Researcher: The target is ribosome-binding factor A from Bacteroidota.
Target sequence: MEESKRQKQVARLIQEEMTTLFQREGLSIVQGGMVSISKVAITPDLLEARIYLSFFKIEDPKALLAGIKEKTGELRGALGNKLRNQLRRIPELQFFLDDTLDHVQHMDDLFKRIKDNS
Starting binder, the first baseline: SKLRRILESWKGYNPNLEKQSFKALDEFEEVGGNKEDTEILLEVLASVEKAFKKKGYDKANMVLYAQNTFIFFANEIIKKKRKQQQ
Every structure and every verdict on binding here is computed; nothing has been measured. The first design carries K to I at position 80, near the end of the binder's helix 4. What does K80 do in the baseline?

Modeller: It hydrogen-bonds to the backbone of the target's I114 and N117 and packs against both. With isoleucine there, the design performs level with the baseline in silico, so K80 stays. I80 gives up the hydrogen bonds but lies against the target's I114, K115 and S118. Probably the greasy contact makes up for the lost polar ones at this edge.

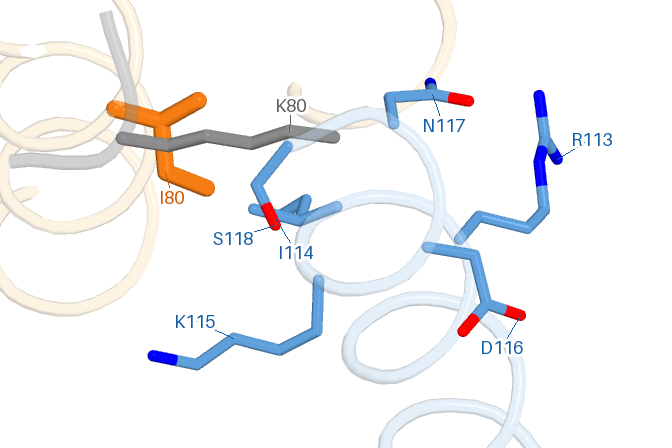
K to I at position 80, with the old side chain gray, the new one orange, and the target's R113, I114, K115, D116, N117 and S118 in blue. In every panel, a dashed line is a polar contact in that particular model; the discussion ignores those that don't recur across predictions.

Researcher: Next is F to V at position 72, in the middle of helix 4. What does the phenylalanine touch?

Modeller: A whole pocket of the target: I29, G32, G33, M34, F56 and F111. The valine design underperforms the baseline by a wide margin in silico, and F72 is kept. V72 reaches only I29 and M34. The likely reason is size: valine is too small to fill the space the aromatic ring occupied, and small gains by neighbouring binder residues don't compensate.

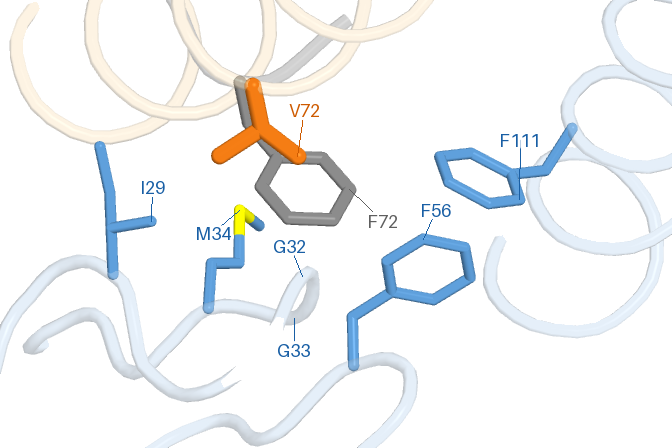
F to V at position 72, beside the target's I29, G32, G33, M34, F56 and F111.

Researcher: Then E to M at position 36, at the start of helix 3. The glutamate hydrogen-bonds to the target's N117. Does the design suffer without that?

Modeller: Not noticeably. Predicted affinity stays about where it was, and the baseline is unchanged. M36 only grazes the target's R113, so a hydrogen bond has gone and little has replaced it. That suggests the bond to N117 contributes little in the model.

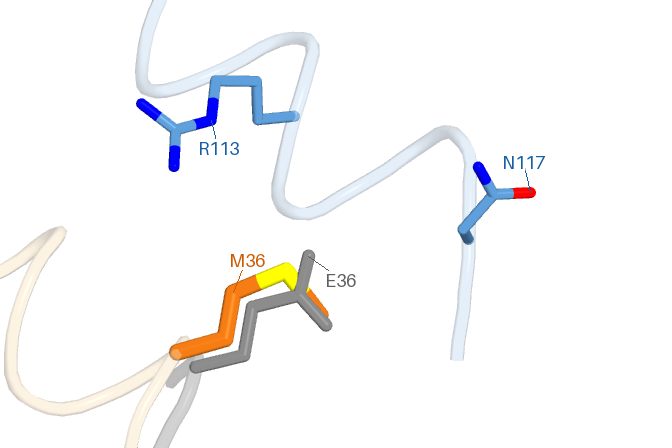
E to M at position 36, near the target's R113 and N117.

Researcher: At position 61, early in helix 4, the substitution is N to S. What is the asparagine doing?

Modeller: It packs against the target's Q15, hydrogen-bonds to it, and also hydrogen-bonds to the backbone of the target's S38. With serine, the modelled interface improves, and S61 joins the baseline. Yet S61 keeps only the hydrogen bond to Q15. By contact count this should be a loss, so the contacts don't explain the gain. One possibility is that the smaller side chain is easier to accommodate here.

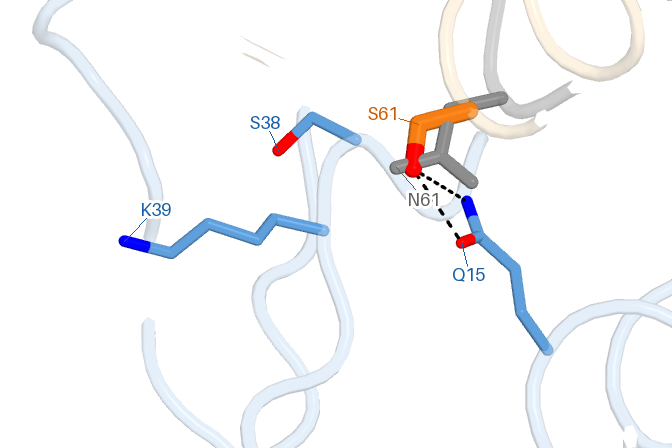
N to S at position 61, near the target's Q15, S38 and K39.

Researcher: With S61 in place, the next design has Y to D at position 57, in the loop before helix 4. What is at stake?

Modeller: Y57 packs against the target's S38, K39 and L101 and hydrogen-bonds to D98. The aspartate design underperforms in silico, so the tyrosine stays. D57 just brushes S38 and K39, and the salt bridge between the binder's K54 and the target's D102 disappears as well. Aspartate is small and has no aromatic ring, which probably costs most of the packing.

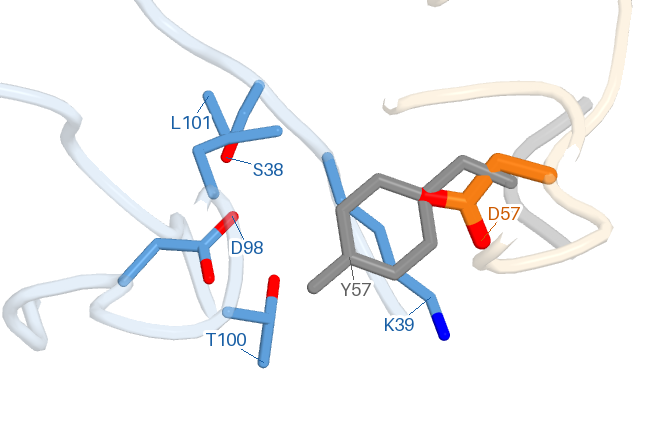
Y to D at position 57, near the target's S38, K39, D98, T100 and L101.

Researcher: S to Y at position 47, in helix 3, goes the other way, from small to large. The serine packs against the target's H106 and hydrogen-bonds to it. Does a ring do better?

Modeller: It does neither better nor worse: the design ties with the baseline, and S47 remains. Y47 packs against H106 and also L110, but the hydrogen bond to H106 is gone. Extra aromatic surface and a lost polar contact seem to cancel out.

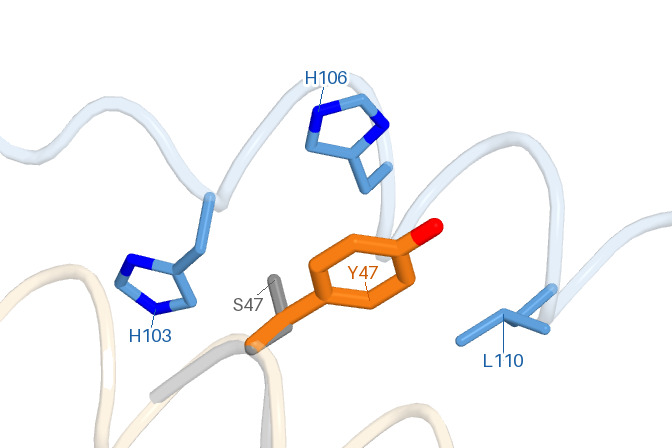
S to Y at position 47, near the target's H103, H106 and L110.

Researcher: What about I to M at position 77, towards the far end of helix 4? The isoleucine packs against the target's I114.

Modeller: So does the methionine. Predicted affinity neither rises nor falls, and I77 stays. Both side chains are greasy and of similar bulk, which fits the result. The binder's S47 and V44 lose contacts in this model, with no visible penalty.

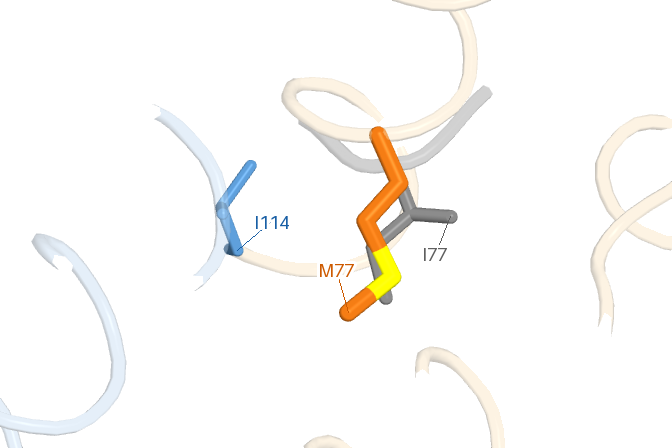
I to M at position 77, next to the target's I114.

Researcher: Now Y to I at position 13, in the loop before helix 2. Which target residue does the tyrosine meet?

Modeller: R12, which it packs against. The isoleucine design matches the baseline in silico, so Y13 is retained. I13 leaves R12 and rests on the target's E16 instead. One modest contact is exchanged for another, which may be why so little changes.

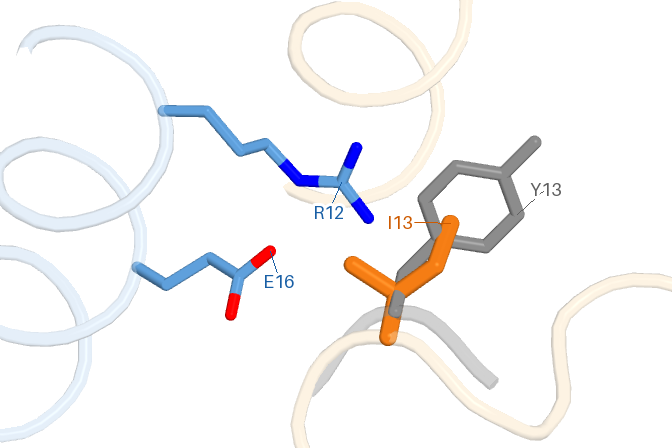
Y to I at position 13, near the target's R12 and E16.

Researcher: Position 43, in helix 3, gets a charge reversal, E to R. The glutamate forms a salt bridge with the target's R113 and packs against L110. Surely arginine beside arginine matters?

Modeller: Less than you'd think. The design comes out even with the baseline, and E43 is kept. R43 still packs against L110, though its positive charge now sits close to that of R113. Meanwhile the binder's E36 forms a salt bridge with R113, which may offset the repulsion.

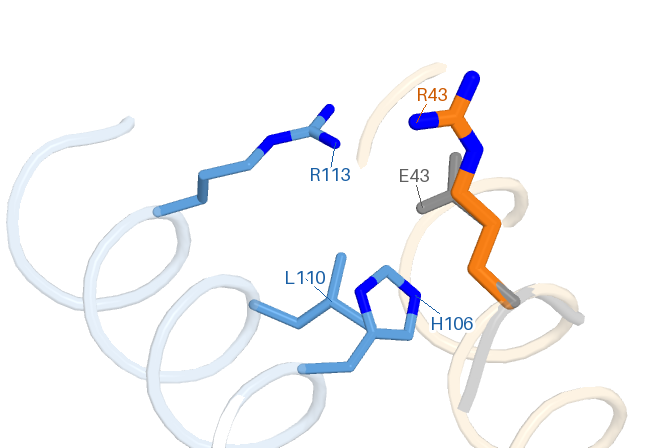
E to R at position 43, near the target's H106, L110 and R113.

Researcher: And N to T at position 16, at the start of helix 2? The asparagine makes only glancing contact with the target's T20 and Q23.

Modeller: The threonine design is on a par with the baseline, which stands. T16 makes equally light contact with T20, Q23 and R24. Where a side chain contributes so little, exchanging it for another small polar one can be expected to change little.

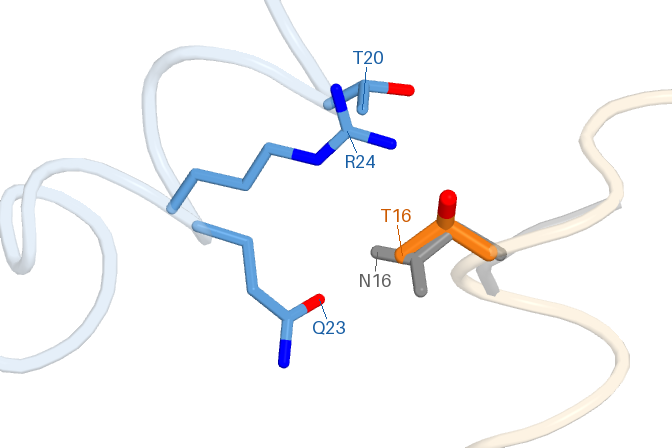
N to T at position 16, near the target's T20, Q23 and R24.

Researcher: F to M at position 73 is back in helix 4, right beside F72. The phenylalanine packs against the target's F56, M107, L110, F111 and I114. Can a flexible greasy side chain stand in for it?

Modeller: Not fully. The modelled interface deteriorates, and F73 stays. M73 holds on to M107, L110, F111 and I114 but loses F56. Methionine is still hydrophobic, so the likeliest shortfall is the aromatic ring, though F72 also loses its contact with the target's G32 in this model.

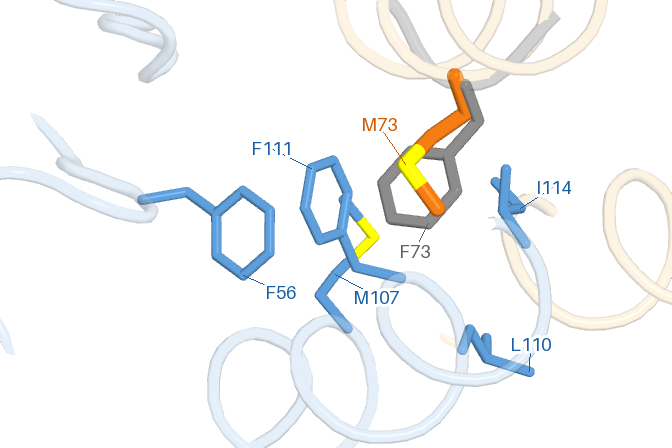
F to M at position 73, near the target's F56, M107, L110, F111 and I114.

Researcher: Next, L to N at position 64, in helix 4. The leucine packs against the target's Q15 and E16. Does a polar side chain belong there?

Modeller: The predictions favor it. This design outperforms the baseline in silico, and N64 is carried forward alongside S61. N64 packs against Q15 and hydrogen-bonds to the target's T19. Those target residues are polar, so asparagine probably suits them better than leucine. Contacts shift elsewhere too: the binder's N68 loses hydrogen bonds to the target's S36 and to the backbone of V35, while the backbone of G12 gains one to R12.

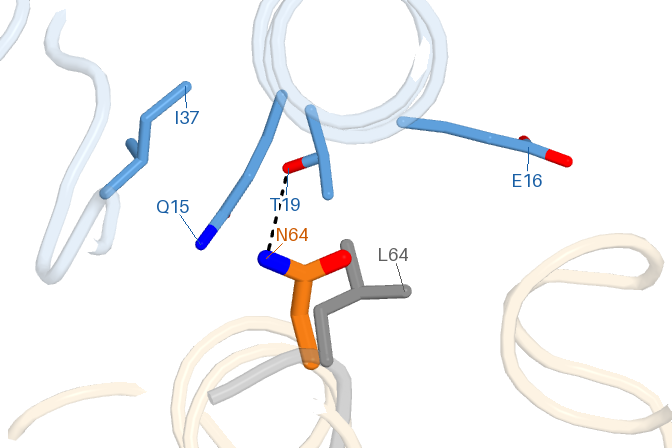
L to N at position 64, near the target's Q15, E16, T19 and I37.

Researcher: Position 61 comes up again, this time S to Q. The serine hydrogen-bonds to the target's Q15. Would a longer amide reach further?

Modeller: It reaches elsewhere, and predicted affinity falls, so S61 stays. Q61 packs against the target's K39 and no longer hydrogen-bonds to Q15. Of the three residues modelled here, serine is the smallest and fares best, so the position seems to prefer a compact polar side chain.

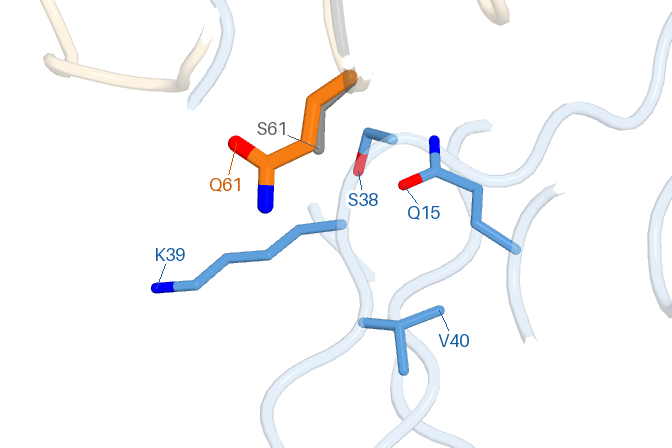
S to Q at position 61, near the target's Q15, S38, K39 and V40.

Researcher: F to Y at position 52, in helix 3, adds one hydroxyl to a ring that packs against the target's S38 and L101. Is it useful?

Modeller: It finds a partner, yet the design stays level with the baseline and F52 is kept. Y52 keeps both packing contacts and hydrogen-bonds to the backbone of S38. The ring is preserved either way, which probably matters more than the extra bond.

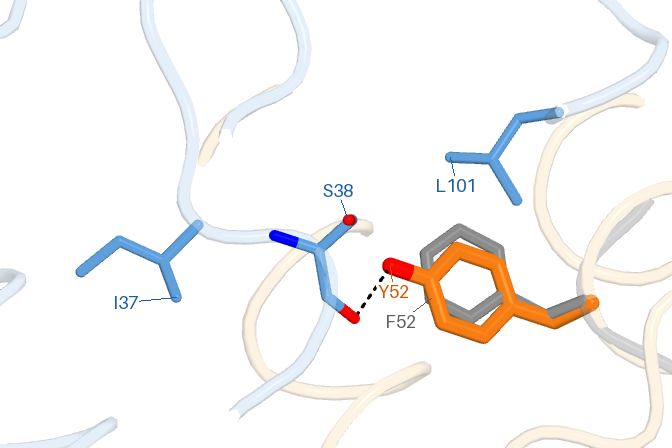
F to Y at position 52, near the target's I37, S38 and L101.

Researcher: Position 64 returns with N to F. The asparagine packs against the target's Q15 and hydrogen-bonds to T19. What does a large ring do?

Modeller: The phenylalanine design underperforms in silico, and N64 remains. F64 packs against Q15 and E16, much as the original leucine did, but loses the hydrogen bond to T19. Greasy surface against polar neighbours is the likely drawback. Nearby contacts from the binder's G12 and N14 also vanish, so the whole drop can't be pinned on T19.

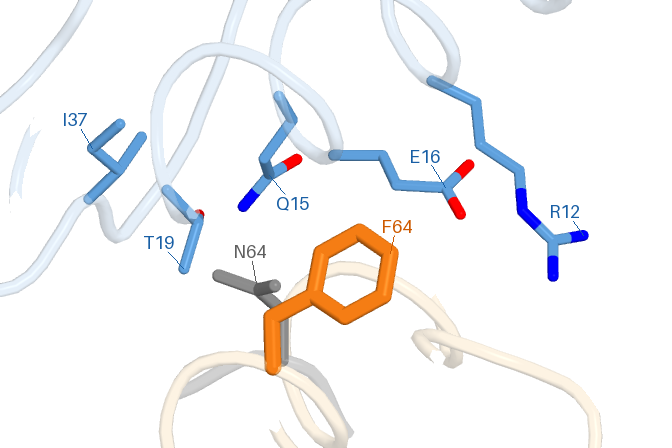
N to F at position 64, near the target's R12, Q15, E16, T19 and I37.

Researcher: E to Q at position 43 removes the charge without reversing it. Does the lost salt bridge to the target's R113 show this time?

Modeller: No, the design is indistinguishable from the baseline, and E43 stays. Q43 still packs against the target's L110. Glutamate, arginine and glutamine all score alike here, so that shared packing may matter more than charge.

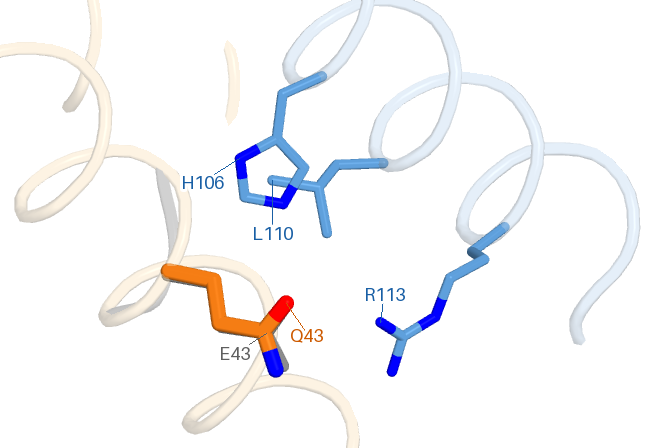
E to Q at position 43, near the target's H106, L110 and R113.

Researcher: T to S at position 38, in helix 3, looks remote. Does the threonine touch the target at all?

Modeller: Not steadily, and neither does the serine. The outcome is flat and T38 is kept. A slight trim away from the interface would be expected to do little. The binder's V44 does lose its contact with the target's M107, but that contact also drops out in several other designs that hold level, so it is a poor guide to outcome.

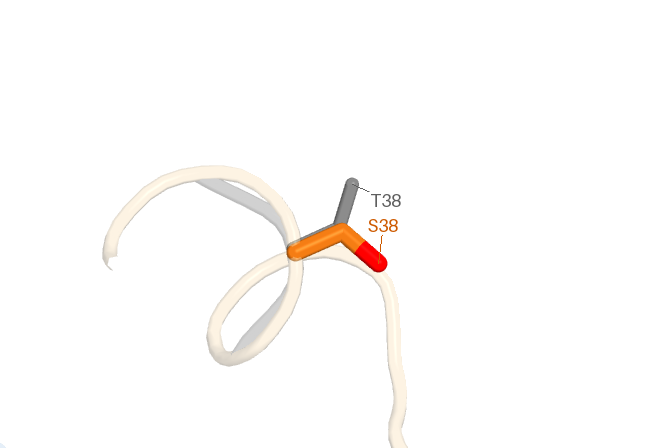
T to S at position 38, where no target residue is close enough to be drawn.

Researcher: K to A at position 55, the end of helix 3, cuts a long side chain to a stub. The lysine hydrogen-bonds to the target's T100. What follows?

Modeller: The design keeps pace with the baseline, and K55 stays. A55 hardly contacts the target, only skimming L101. However, the binder's Y57 now hydrogen-bonds to T100 and packs against D98, which may cover the loss.

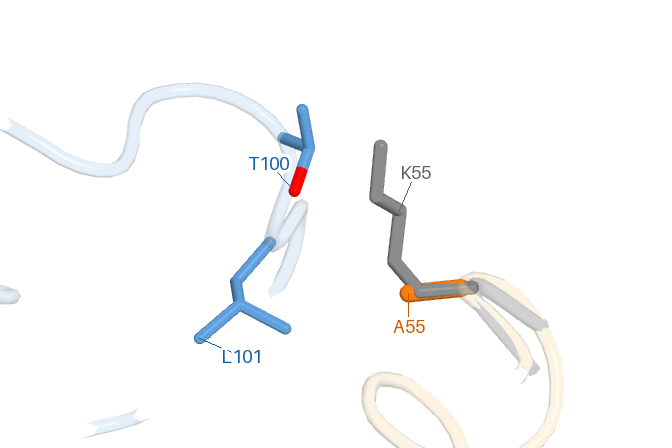
K to A at position 55, near the target's T100 and L101.

Researcher: Last, T to V at position 69, in helix 4, where the threonine packs against the target's M34. Does a greasier side chain help beside methionine?

Modeller: It gains a contact but no advantage: the design equals the baseline, so T69 is retained. V69 packs against M34 and the target's M107. The two side chains are close in size, which may be why the exchange is tolerated.

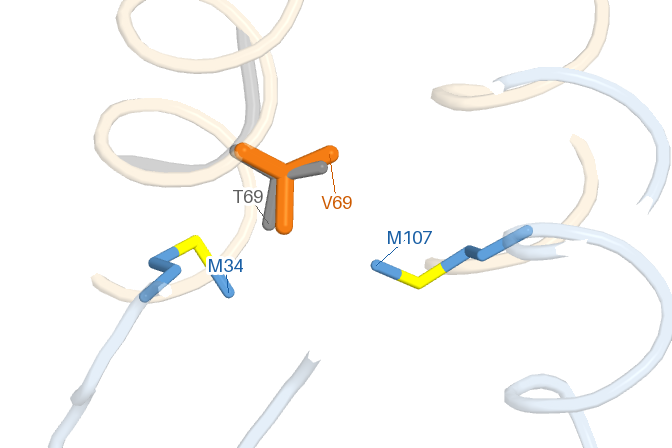
T to V at position 69, near the target's M34 and M107.

Researcher: Which design is best overall, then?

Modeller: The baseline carrying N to S at position 61 and L to N at position 64. It outperforms the starting binder in silico, and each substitution improved the prediction when it was added alone.
Final binder: SKLRRILESWKGYNPNLEKQSFKALDEFEEVGGNKEDTEILLEVLASVEKAFKKKGYDKASMVNYAQNTFIFFANEIIKKKRKQQQ

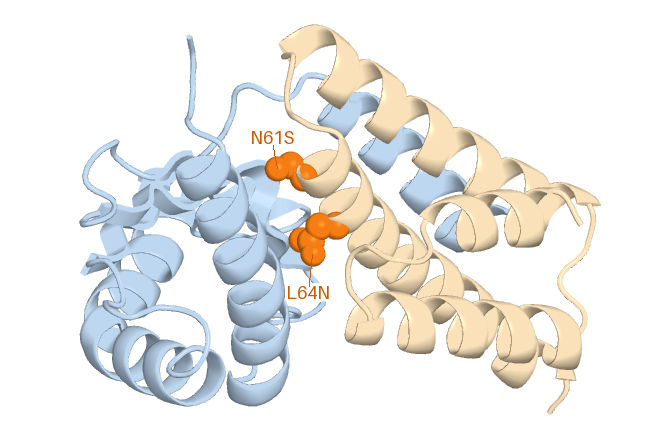
The whole final complex, with the target pale blue, the binder pale orange, and the side chains at positions 61 and 64, which differ from the start, as orange spheres.

Researcher: So what does this target want from a binder?

Modeller: Above all, the predictions favor aromatic rings from helix 4 in the target's greasy groove. Position 72 wants a large one against I29, G32, G33, M34, F56 and F111; valine there brings the heaviest loss. Position 73 also favors phenylalanine, since methionine keeps most of the contacts and still falls short. At position 57, tyrosine beside S38, K39, L101 and D98 is favored over a small acid.

Researcher: And the polar side, around Q15 and T19?

Modeller: There, modest polar side chains do best. Position 61 favors serine over asparagine or glutamine, although the contacts don't fully say why. Position 64 favors asparagine over leucine or phenylalanine, so avoid large greasy groups facing Q15, E16 and T19.

Researcher: Where is there freedom?

Modeller: Position 43 accepts glutamate, glutamine or arginine while keeping its packing on L110. Position 77 accepts isoleucine or methionine against I114, and position 52 accepts either phenylalanine or tyrosine. Single substitutions at 13, 16, 36, 38, 47, 55, 69 and 80 also leave the prediction level, but they were modelled one at a time, so combining them is untested. The broader lesson is that a contact's presence doesn't prove its importance: several hydrogen bonds and a salt bridge disappear at no predicted cost, while losing the ring at 72 costs a great deal. Whether any of these designs binds remains unknown.